The target was a head-tail adaptor protein from Bacillota, possibly a single domain of it, and the binder was a nanobody of 119 residues. All structures and binding outcomes described here came from computational prediction, and none was measured experimentally.

Target sequence: MAKKIYDKPIIVQKIDEDTEKWKSIYTLHANVNKTRQGEEYLSAGAIQSKNKLTFEVRYFKKIEDIELNTQLYRILFNGNIYDIHDYDDYRYEHKNVRLLGVSQ

Starting nanobody: QVQLQESGGGLVQAGGSLRLSCAASGTSPDMTYDGWYRQAPGKQREWVAGITDEGIAVYADFVKGRFTISRDNAKNTVFLQMNSLKPEDTAVYYCNRRDLDGPGKNDPWGKGTQVTVSS

Computed backbone of the complex, before any changes:
């Protein structure tokens, strides 16, 4: 069986709503994959310059706050900033969480 | 005018060490995410390491503890200490600064600094 590898370091930031400054709150290791569906779907053959990546990380309790608060979080990966557009805890099994990131 | 200038490259034997520097001007070190990248001939530029203005550092897997990124905000300078160098580390090394406070502006790439590791 192919084994998922969580070897790519990412930084998760959360905005402090009082100061409006982003603070780094987690350093995680992710399995990172490119999504093809976003690029194929865009507007009559036009290609957007933004990249879409899926970041899969191990579940931990505090990560659940992202699910209903994606606008308060973002990901730093490989020198780029990714806004979080989706949170997926497969069947709510609390094993791994997949985050959809779209580059700024 | 934003400028990033890499230095410290050179020719070194396998197993050796080099320290790269990246002097920044025209840009504040506050609320930034700085990185080192490398590009070997015929390959795409690849990320090596990153460090936030808070000092939180992350590394590509191939680094395996051999490199250390650091920064000195008073001097507006970012460093990459490279130890246990291998021939596959041969590349032009670039630094880049990403502004964390605004919509993702990318500073221009500099000329880089050549690192050559001989076997």
């Amino acid at each position: 069986m192919a084994k998922k590898i969580y070897d790519k370091p990412i930084i998760v930031q959360k905005i402090d709503e009082d100061t409006e400054k982003w603070k780094s709150i987690y350093t995680l290791h992710a399995n990172v994959n490119k999504t093809r569906q976003g690029e194929e779907y865009l507007s009559a053959g036009a290609i957007q310059s933004k990249n879409k990546l899926t970041f899969e990380v191990r579940y931990f309790k505090k990560i659940e706050d992202i699910e209903l608060n994606t606008q308060l979080y973002r990901i730093l990966f490989n020198g780029n900033i990714y806004d979080i557009h989706d949170y997926d805890d497969y069947r709510y099994e609390h094993k791994n969480v997949r985050l959809l990131g779209v580059s700024q | 005018q934003v400028q990033l200038q890499e230095s410290g490259g050179g020719l070194v034997q396998a197993g050796g060490s080099l320290r790269l520097s990246c002097a920044a001007s025209g840009t504040s070190p506050d609320m930034t995410y700085d990185g080192w990248y490398r590009q070997a001939p015929g390959k795409q530029r690849e990320w090596v390491a990153g460090i936030t203005d808070e000092g939180i550092a992350v590394y590509a897997d191939f680094v395996k503890g051999r490199f250390t990124i650091s920064r000195d905000n008073a001097k507006n300078t970012v460093f990459l200490q490279m130890n246990s160098l291998k021939p596959e580390d041969t590349a032009v090394y670039y630094c880049n600064r990403r502004d964390l406070d605004g919509p993702g502006k990318n500073d221009p790439w500099g000329k880089g600094t050549q690192v050559t590791v001989s076997s």

Residues are numbered sequentially along each chain, without an antibody numbering scheme. The site lay mostly on strands of the target, which presented the hydrophobic Pro9, Ile11, Leu76 and Ile81 and a largely polar stretch from Glu20 to Ser24. A loop contributed Asn78 and Gly79. Each variant was made from the running best and compared with it.

## Variant 1: M31Q

M31Q, in CDR1, was predicted to boost binding. Methionine had only grazed the target's Trp22, whereas glutamine hydrogen-bonded to that residue's backbone and lay against Lys21. An amide probably suited the exposed strand backbone better than a thioether did. This variant became the running best.

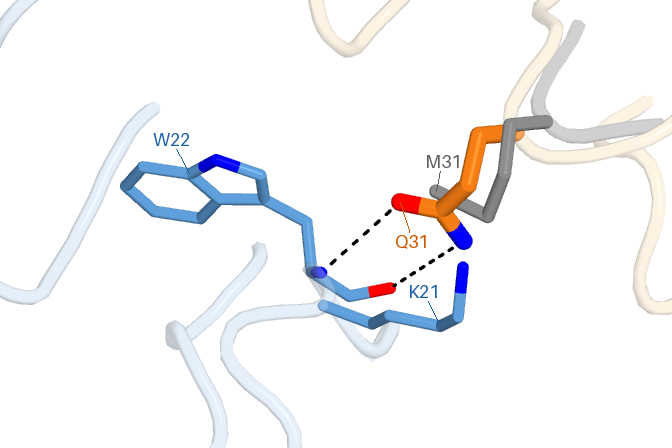
M31Q beside target Lys21 and Trp22, with the old side chain in gray, the new one in orange and target residues in blue. Only one of the repeated predictions is pictured each time, with dashes for its possible hydrogen bonds; the text follows the consensus of the predictions, so the two can differ.

## Variant 2: R98M and L100A

Together, R98M and L100A in CDR3 were predicted to diminish binding sharply. Arg98 had hydrogen-bonded to the target's Asn80 and Gly79 backbone, while methionine merely rested against Gly79 and Ile81. Ala100 kept the backbone hydrogen bond to target Arg74 but lost leucine's packing against Arg74, Leu76 and Ile81. Either loss could have been responsible.

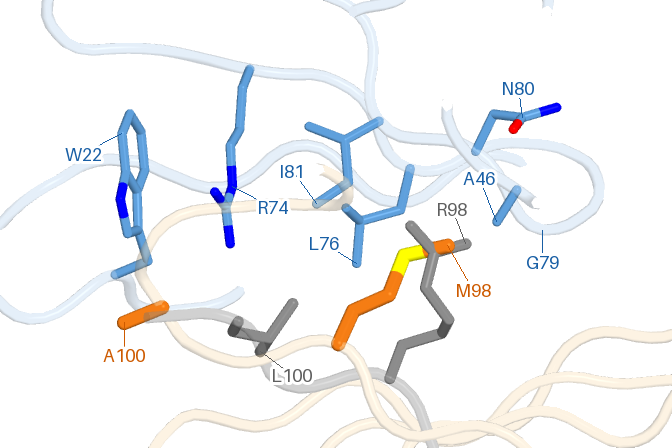
R98M and L100A with target Arg74, Leu76, Gly79, Asn80 and Ile81.

## Variant 3: Y33E

With Y33E in CDR1, the nanobody was predicted to bind far worse. Tyrosine had covered the target's Leu76 and Gly79, which glutamate scarcely reached. A new contact between the binder's Glu54 and target Ser24 did not compensate. A carboxylate was probably a poor partner for this nonpolar patch.

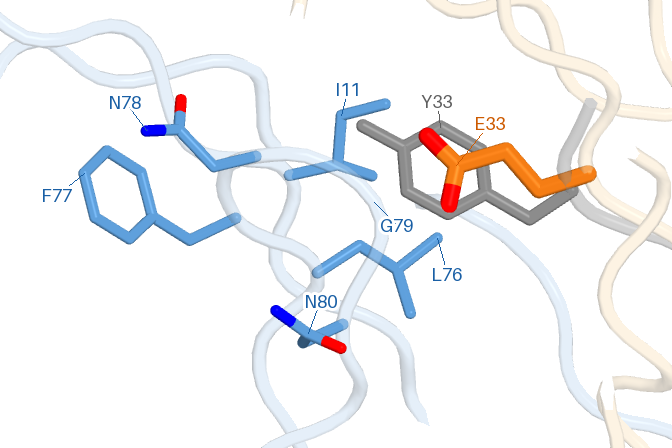
Y33E near target Leu76 and Gly79.

## Variant 4: T52Q and R98D

The variant carrying T52Q in CDR2 and R98D was predicted to bind far worse, and could not be placed reliably on the target. Thr52 had sat loosely by the target's Ile11, Ser24 and Leu76. A short, acidic aspartate could hardly replace arginine as a hydrogen-bond donor to Gly79 and Asn80, although the larger glutamine may also have interfered.

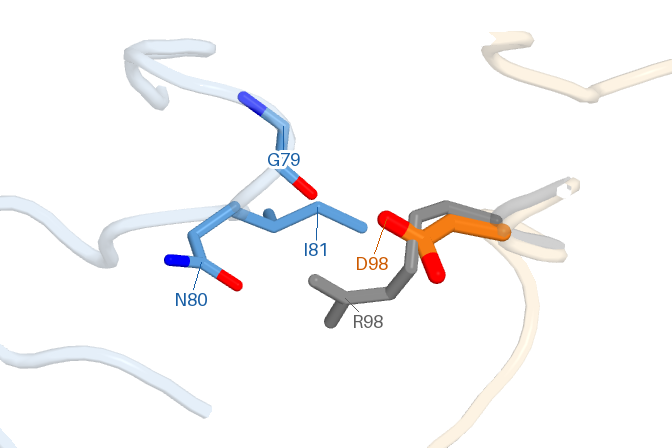
R98D laid onto the earlier design's pose, with target Gly79, Asn80 and Ile81.

## Variant 5: Y33T and L100Q

Y33T with L100Q was predicted to diminish binding. Threonine kept only a faint contact with the target's Leu76. Gln100 retained the backbone bond to target Arg74 and added hydrogen bonds to Gln13 and Arg74, but gave up leucine's packing. The new polar contacts apparently did not repay the hydrophobic cover lost across both positions.

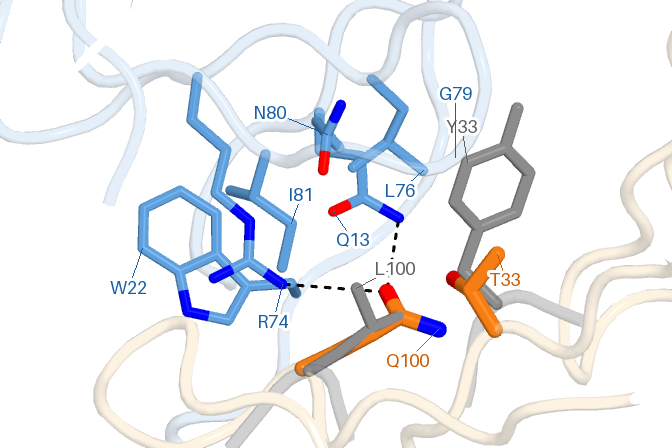
Y33T and L100Q with target Gln13, Arg74, Leu76 and Gly79.

## Variant 6: L100I and D101I

Combining L100I and D101I in CDR3 gave a nanobody predicted to bind worse. Ile100 preserved the backbone bond to target Arg74 and the contact with Ile81, but no longer packed against Arg74 or Leu76. Ile101 lost aspartate's slight contact with target Trp22. Side-chain shape may therefore have mattered at position 100, though that change was not isolated.

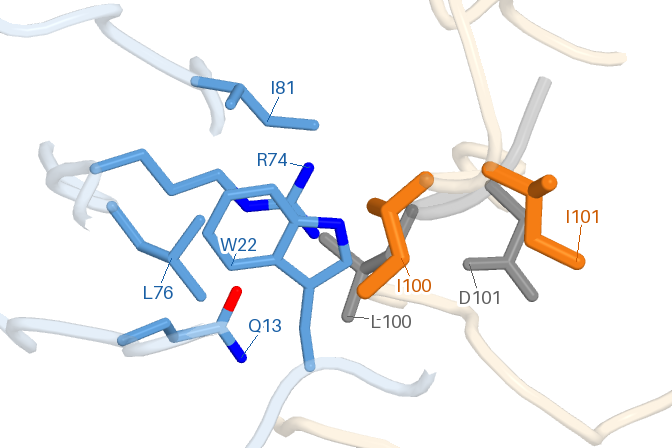
L100I and D101I with target Trp22, Arg74, Leu76 and Ile81.

## Variant 7: D101L and G102N

D101L and G102N, both in CDR3, were predicted to boost binding and were carried forward. Leu101 brushed the target's Glu20, Lys21 and Trp22, where aspartate had brushed only Trp22, and position 102 made no lasting contact before or after. The binder's framework Trp47 gained contact with target Gly79. These modest differences did not clearly explain the gain.

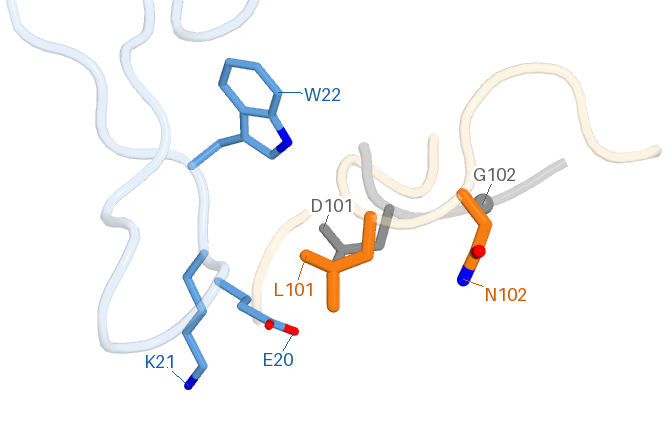
D101L and G102N near target Glu20, Lys21 and Trp22.

## Variant 8: Q31E and E54D

A large fall in binding was predicted for Q31E with E54D. Glu31 kept glutamine's contacts, but the neighbouring Asp30 lost its salt bridge to target Lys21. In CDR2, Glu54 had hydrogen-bonded to both the backbone and side chain of target Ser24, whereas aspartate only skimmed Lys23 and Ser24. Being one carbon shorter, it probably lacked the reach, although the added charge at 31 may also have contributed.

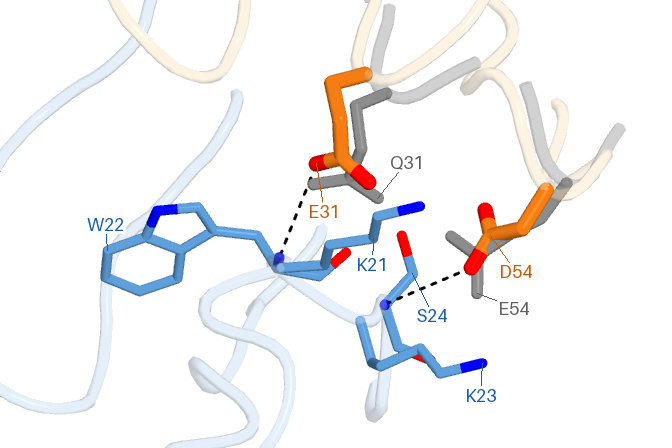
Q31E and E54D along target Lys21, Trp22, Lys23 and Ser24.

## Variant 9: E54Q and L100H

E54Q paired with L100H was predicted to bind far worse. Gln54 held the backbone of target Ser24 but lost the side-chain hydrogen bond and the packing there. His100 lay against target Arg74 and hydrogen-bonded to it, in place of leucine's backbone bond. The result suggested that Ser24 favored a carboxylate partner, but the histidine could equally have been at fault.

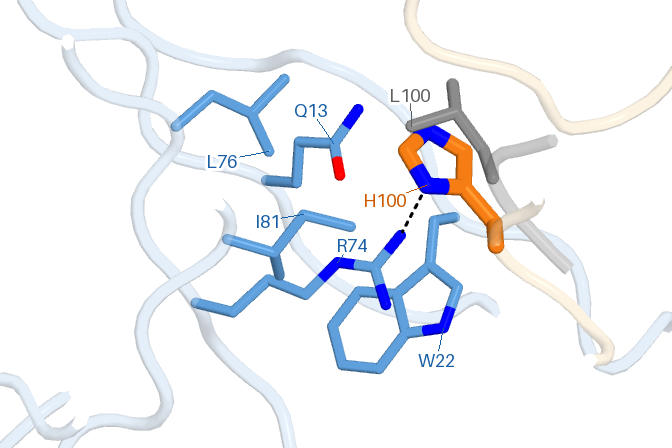
L100H with target Arg74, Leu76 and Ile81.

## Variant 10: D30E and Y33L

With D30E and Y33L in CDR1, the nanobody was predicted to bind better, and it became the running best. Glu30 maintained the salt bridge to target Lys21, and Leu33 covered Leu76 and Gly79 as tyrosine had, so that patch did not seem to require an aromatic ring. The binder's Glu54 and Leu100 gained packing against target Lys23 and Ile81 respectively, while its Tyr37 and Trp47 lost contacts with Gly79. Neither change could be credited alone.

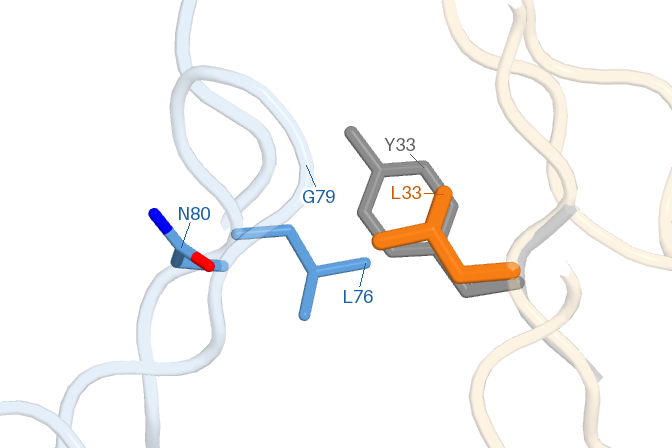
Y33L with target Leu76, Gly79 and Asn80.

## Variant 11: L33R and P103Y

L33R together with P103Y in CDR3 was predicted to diminish binding greatly, leaving no dependable model of the complex. Leu33 had rested on the target's Leu76 and Gly79, and Pro103 on Ile81 and Gln104. Arginine may have brought charge to a nonpolar surface, and removing proline may have altered the loop's shape.

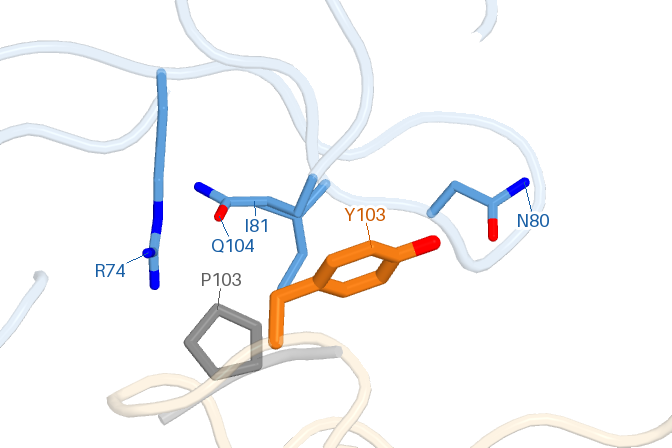
P103Y laid onto the earlier design's pose, near target Ile81 and Gln104.

## Variant 12: L33A and L101F

The combination of L33A and L101F was predicted to bind worse. Alanine, presumably too small, lost contact with the target's Leu76 and Gly79, and the binder's Glu54 left Lys23. Phe101 settled against target Glu20, which leucine had only brushed, but this did not make up the difference.

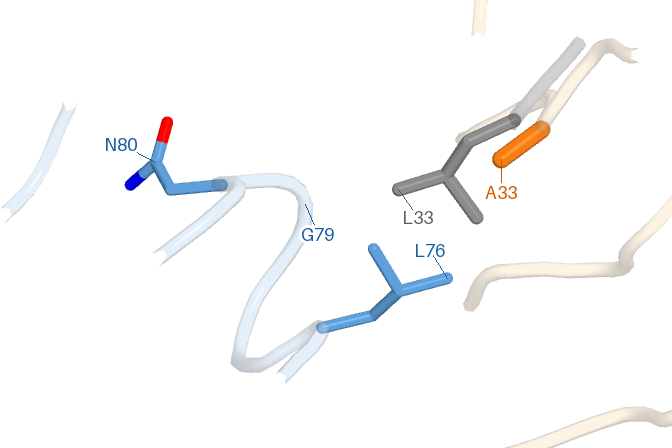
L33A with target Leu76, Gly79 and Asn80.

## Variant 13: Y59E and L100K

Y59E in CDR2 and L100K were jointly predicted to diminish binding substantially. Glu59 lost tyrosine's marginal contact with target Pro9. Lys100 kept the backbone bond to target Arg74 but not the packing against Leu76 and Ile81. That loss, with a positive charge introduced near Arg74, offered the likelier explanation.

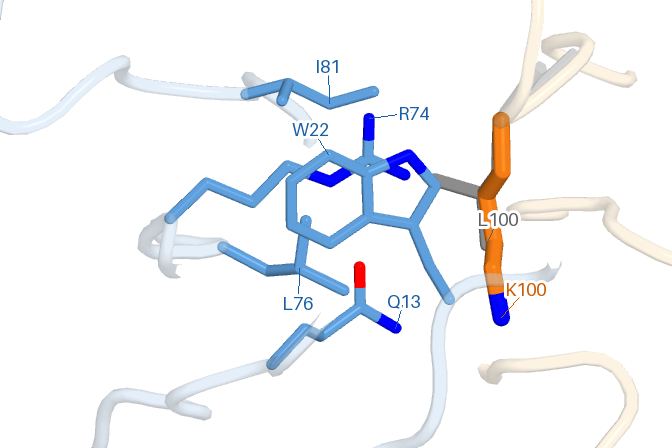
L100K with target Arg74, Leu76 and Ile81.

## Variant 14: T52V

T52V was predicted to leave binding essentially unchanged, and was not kept. Valine, similar to threonine in shape, made the same glancing contacts with the target's Ile11, Ser24 and Leu76. The hydroxyl thus seemed to contribute little.

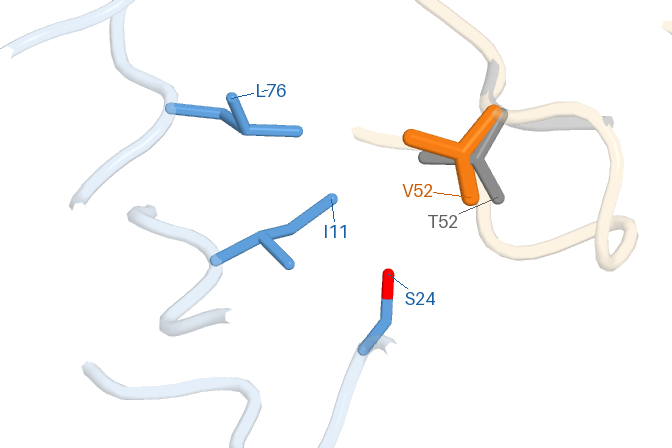
T52V with target Ile11, Ser24 and Leu76.

## Variant 15: L33A and L101Y

When L33A was paired with L101Y, the nanobody was predicted to bind worse. Tyr101 lay against target Glu20, as phenylalanine had, and Ala33 again left Leu76 and Gly79 uncovered. The shared alanine was the simplest explanation for both results, although a penalty for rings at 101 could not be excluded.

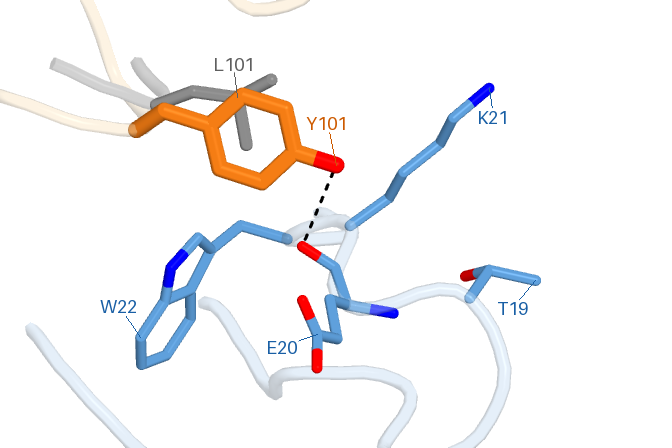
L101Y near target Glu20, Lys21 and Trp22.

## Variant 16: I56P and Y59F

I56P and Y59F, both in CDR2, were predicted to diminish binding. Ile56 had packed against the target's Ile11, whereas proline made only light contact with Ile11, Ser24 and Thr27. Phe59 grazed target Pro9 much as tyrosine had. The binder's Glu54 also lost its side-chain bond and packing with Ser24, suggesting that proline had disturbed the loop.

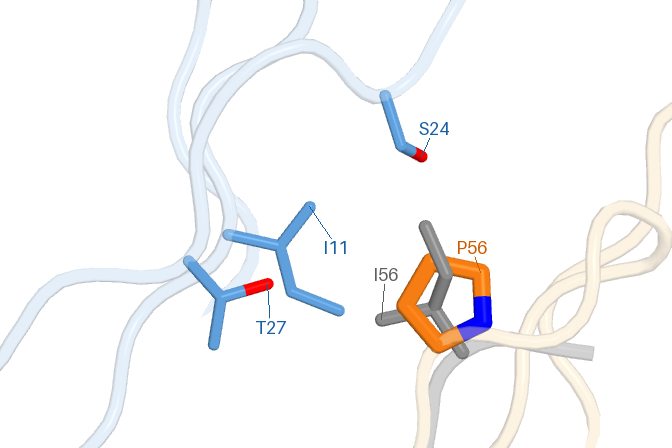
I56P with target Ile11, Ser24 and Thr27.

## Variant 17: D107V

For D107V in CDR3, predicted binding stayed about the same. Neither aspartate nor valine made a persistent contact with the target, and the running best was retained.

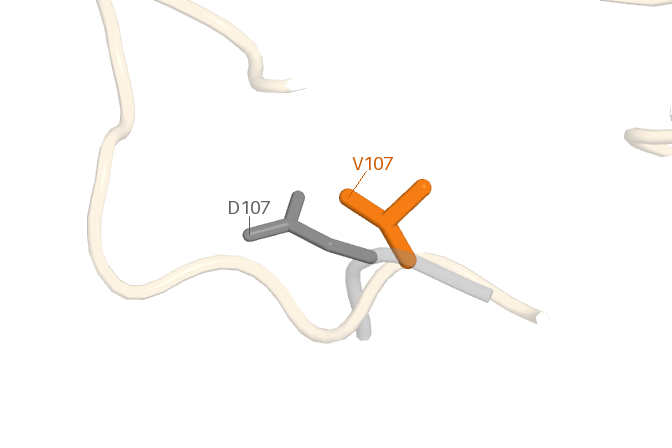
D107V, with no target residue close enough to be drawn.

## Variant 18: S28I and D107V

S28I in CDR1, combined with D107V, was predicted to boost binding, and both changes were kept. Neither position contacted the target steadily, before or after. Because D107V alone had been neutral, S28I was implicated, by itself or in combination, perhaps through the conformation of CDR1. The binder's Glu30 gained packing against target Lys21, Gln31 shifted its packing from Lys21 to Trp22, and Trp47 met Pro9, while Glu54 left Lys23.

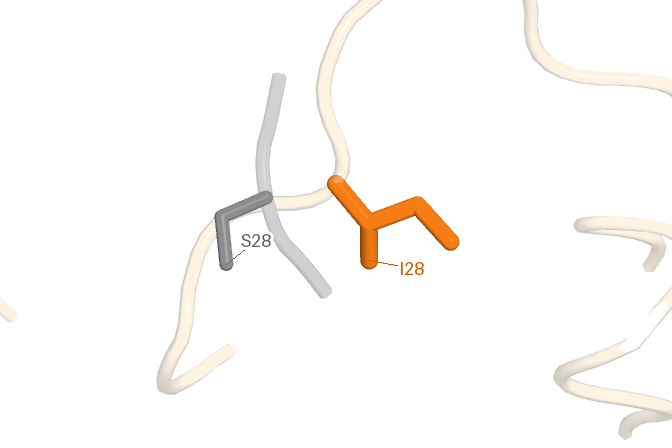
S28I, with no target residue near enough to be shown.

## Variant 19: V58A and L100Y

With V58A in CDR2 and L100Y, the design was predicted to bind far worse. Val58 had covered the target's Pro9 and Ile11, while alanine only just reached Ile11. Tyr100 lay against target Gln13 and Arg74 and hydrogen-bonded to Gln13, but lost the backbone bond to Arg74 and the packing against Leu76 and Ile81. Both changes removed hydrophobic contacts, and both probably contributed.

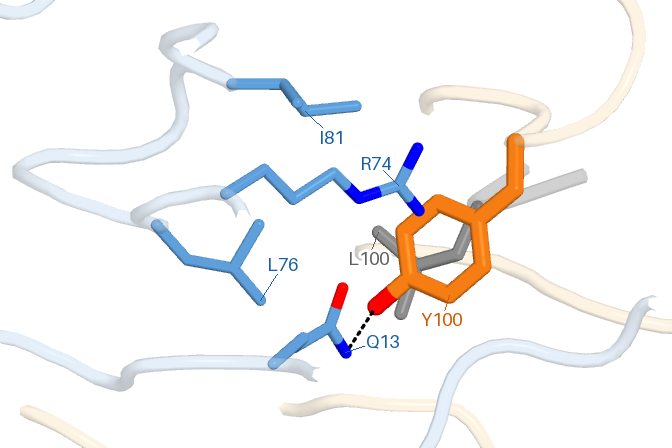
L100Y with target Gln13, Arg74, Leu76 and Ile81.

## The final design and the preferences of the site

The best design overall was variant 18, which carried S28I, D30E, M31Q, Y33L, D101L, G102N and D107V. It was predicted to bind far better than the starting nanobody, and its interface was modelled with confidence.

Final nanobody: QVQLQESGGGLVQAGGSLRLSCAASGTIPEQTLDGWYRQAPGKQREWVAGITDEGIAVYADFVKGRFTISRDNAKNTVFLQMNSLKPEDTAVYYCNRRDLLNPGKNVPWGKGTQVTVSS

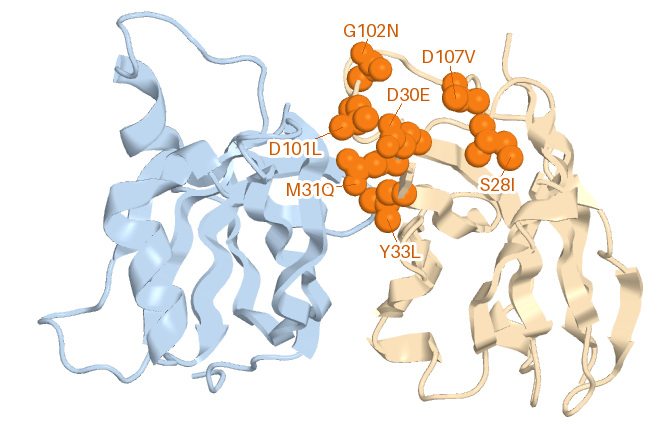
The whole final complex, with the target in pale blue, the binder in pale orange and side chains differing from the start as orange spheres.

The predictions favored hydrophobic cover for the target's nonpolar residues. Leucine at binder position 33 suited Leu76 and Gly79, and leucine at 100 suited Leu76 and Ile81 while its backbone bonded to Arg74. The binder's Ile56 and Val58 covered Ile11 and Pro9, Trp47 lay against Pro9 and Asn78, and Pro103 against Ile81 and Gln104.

Around these, the predictions favored polar side chains with sufficient reach: an acid at 30 for target Lys21, glutamine at 31 for the Trp22 backbone, glutamate at 54 for Ser24, and arginine at 98 for Gly79 and Asn80.

They disfavored small or charged residues at 33, shrinking 58, proline at 56, and every replacement tried at 54, 98 and 100, even those that formed new hydrogen bonds. Most of these changes were made in pairs, so the case against any one was less certain than the overall pattern, in which new polar contacts did not compensate for lost hydrophobic packing.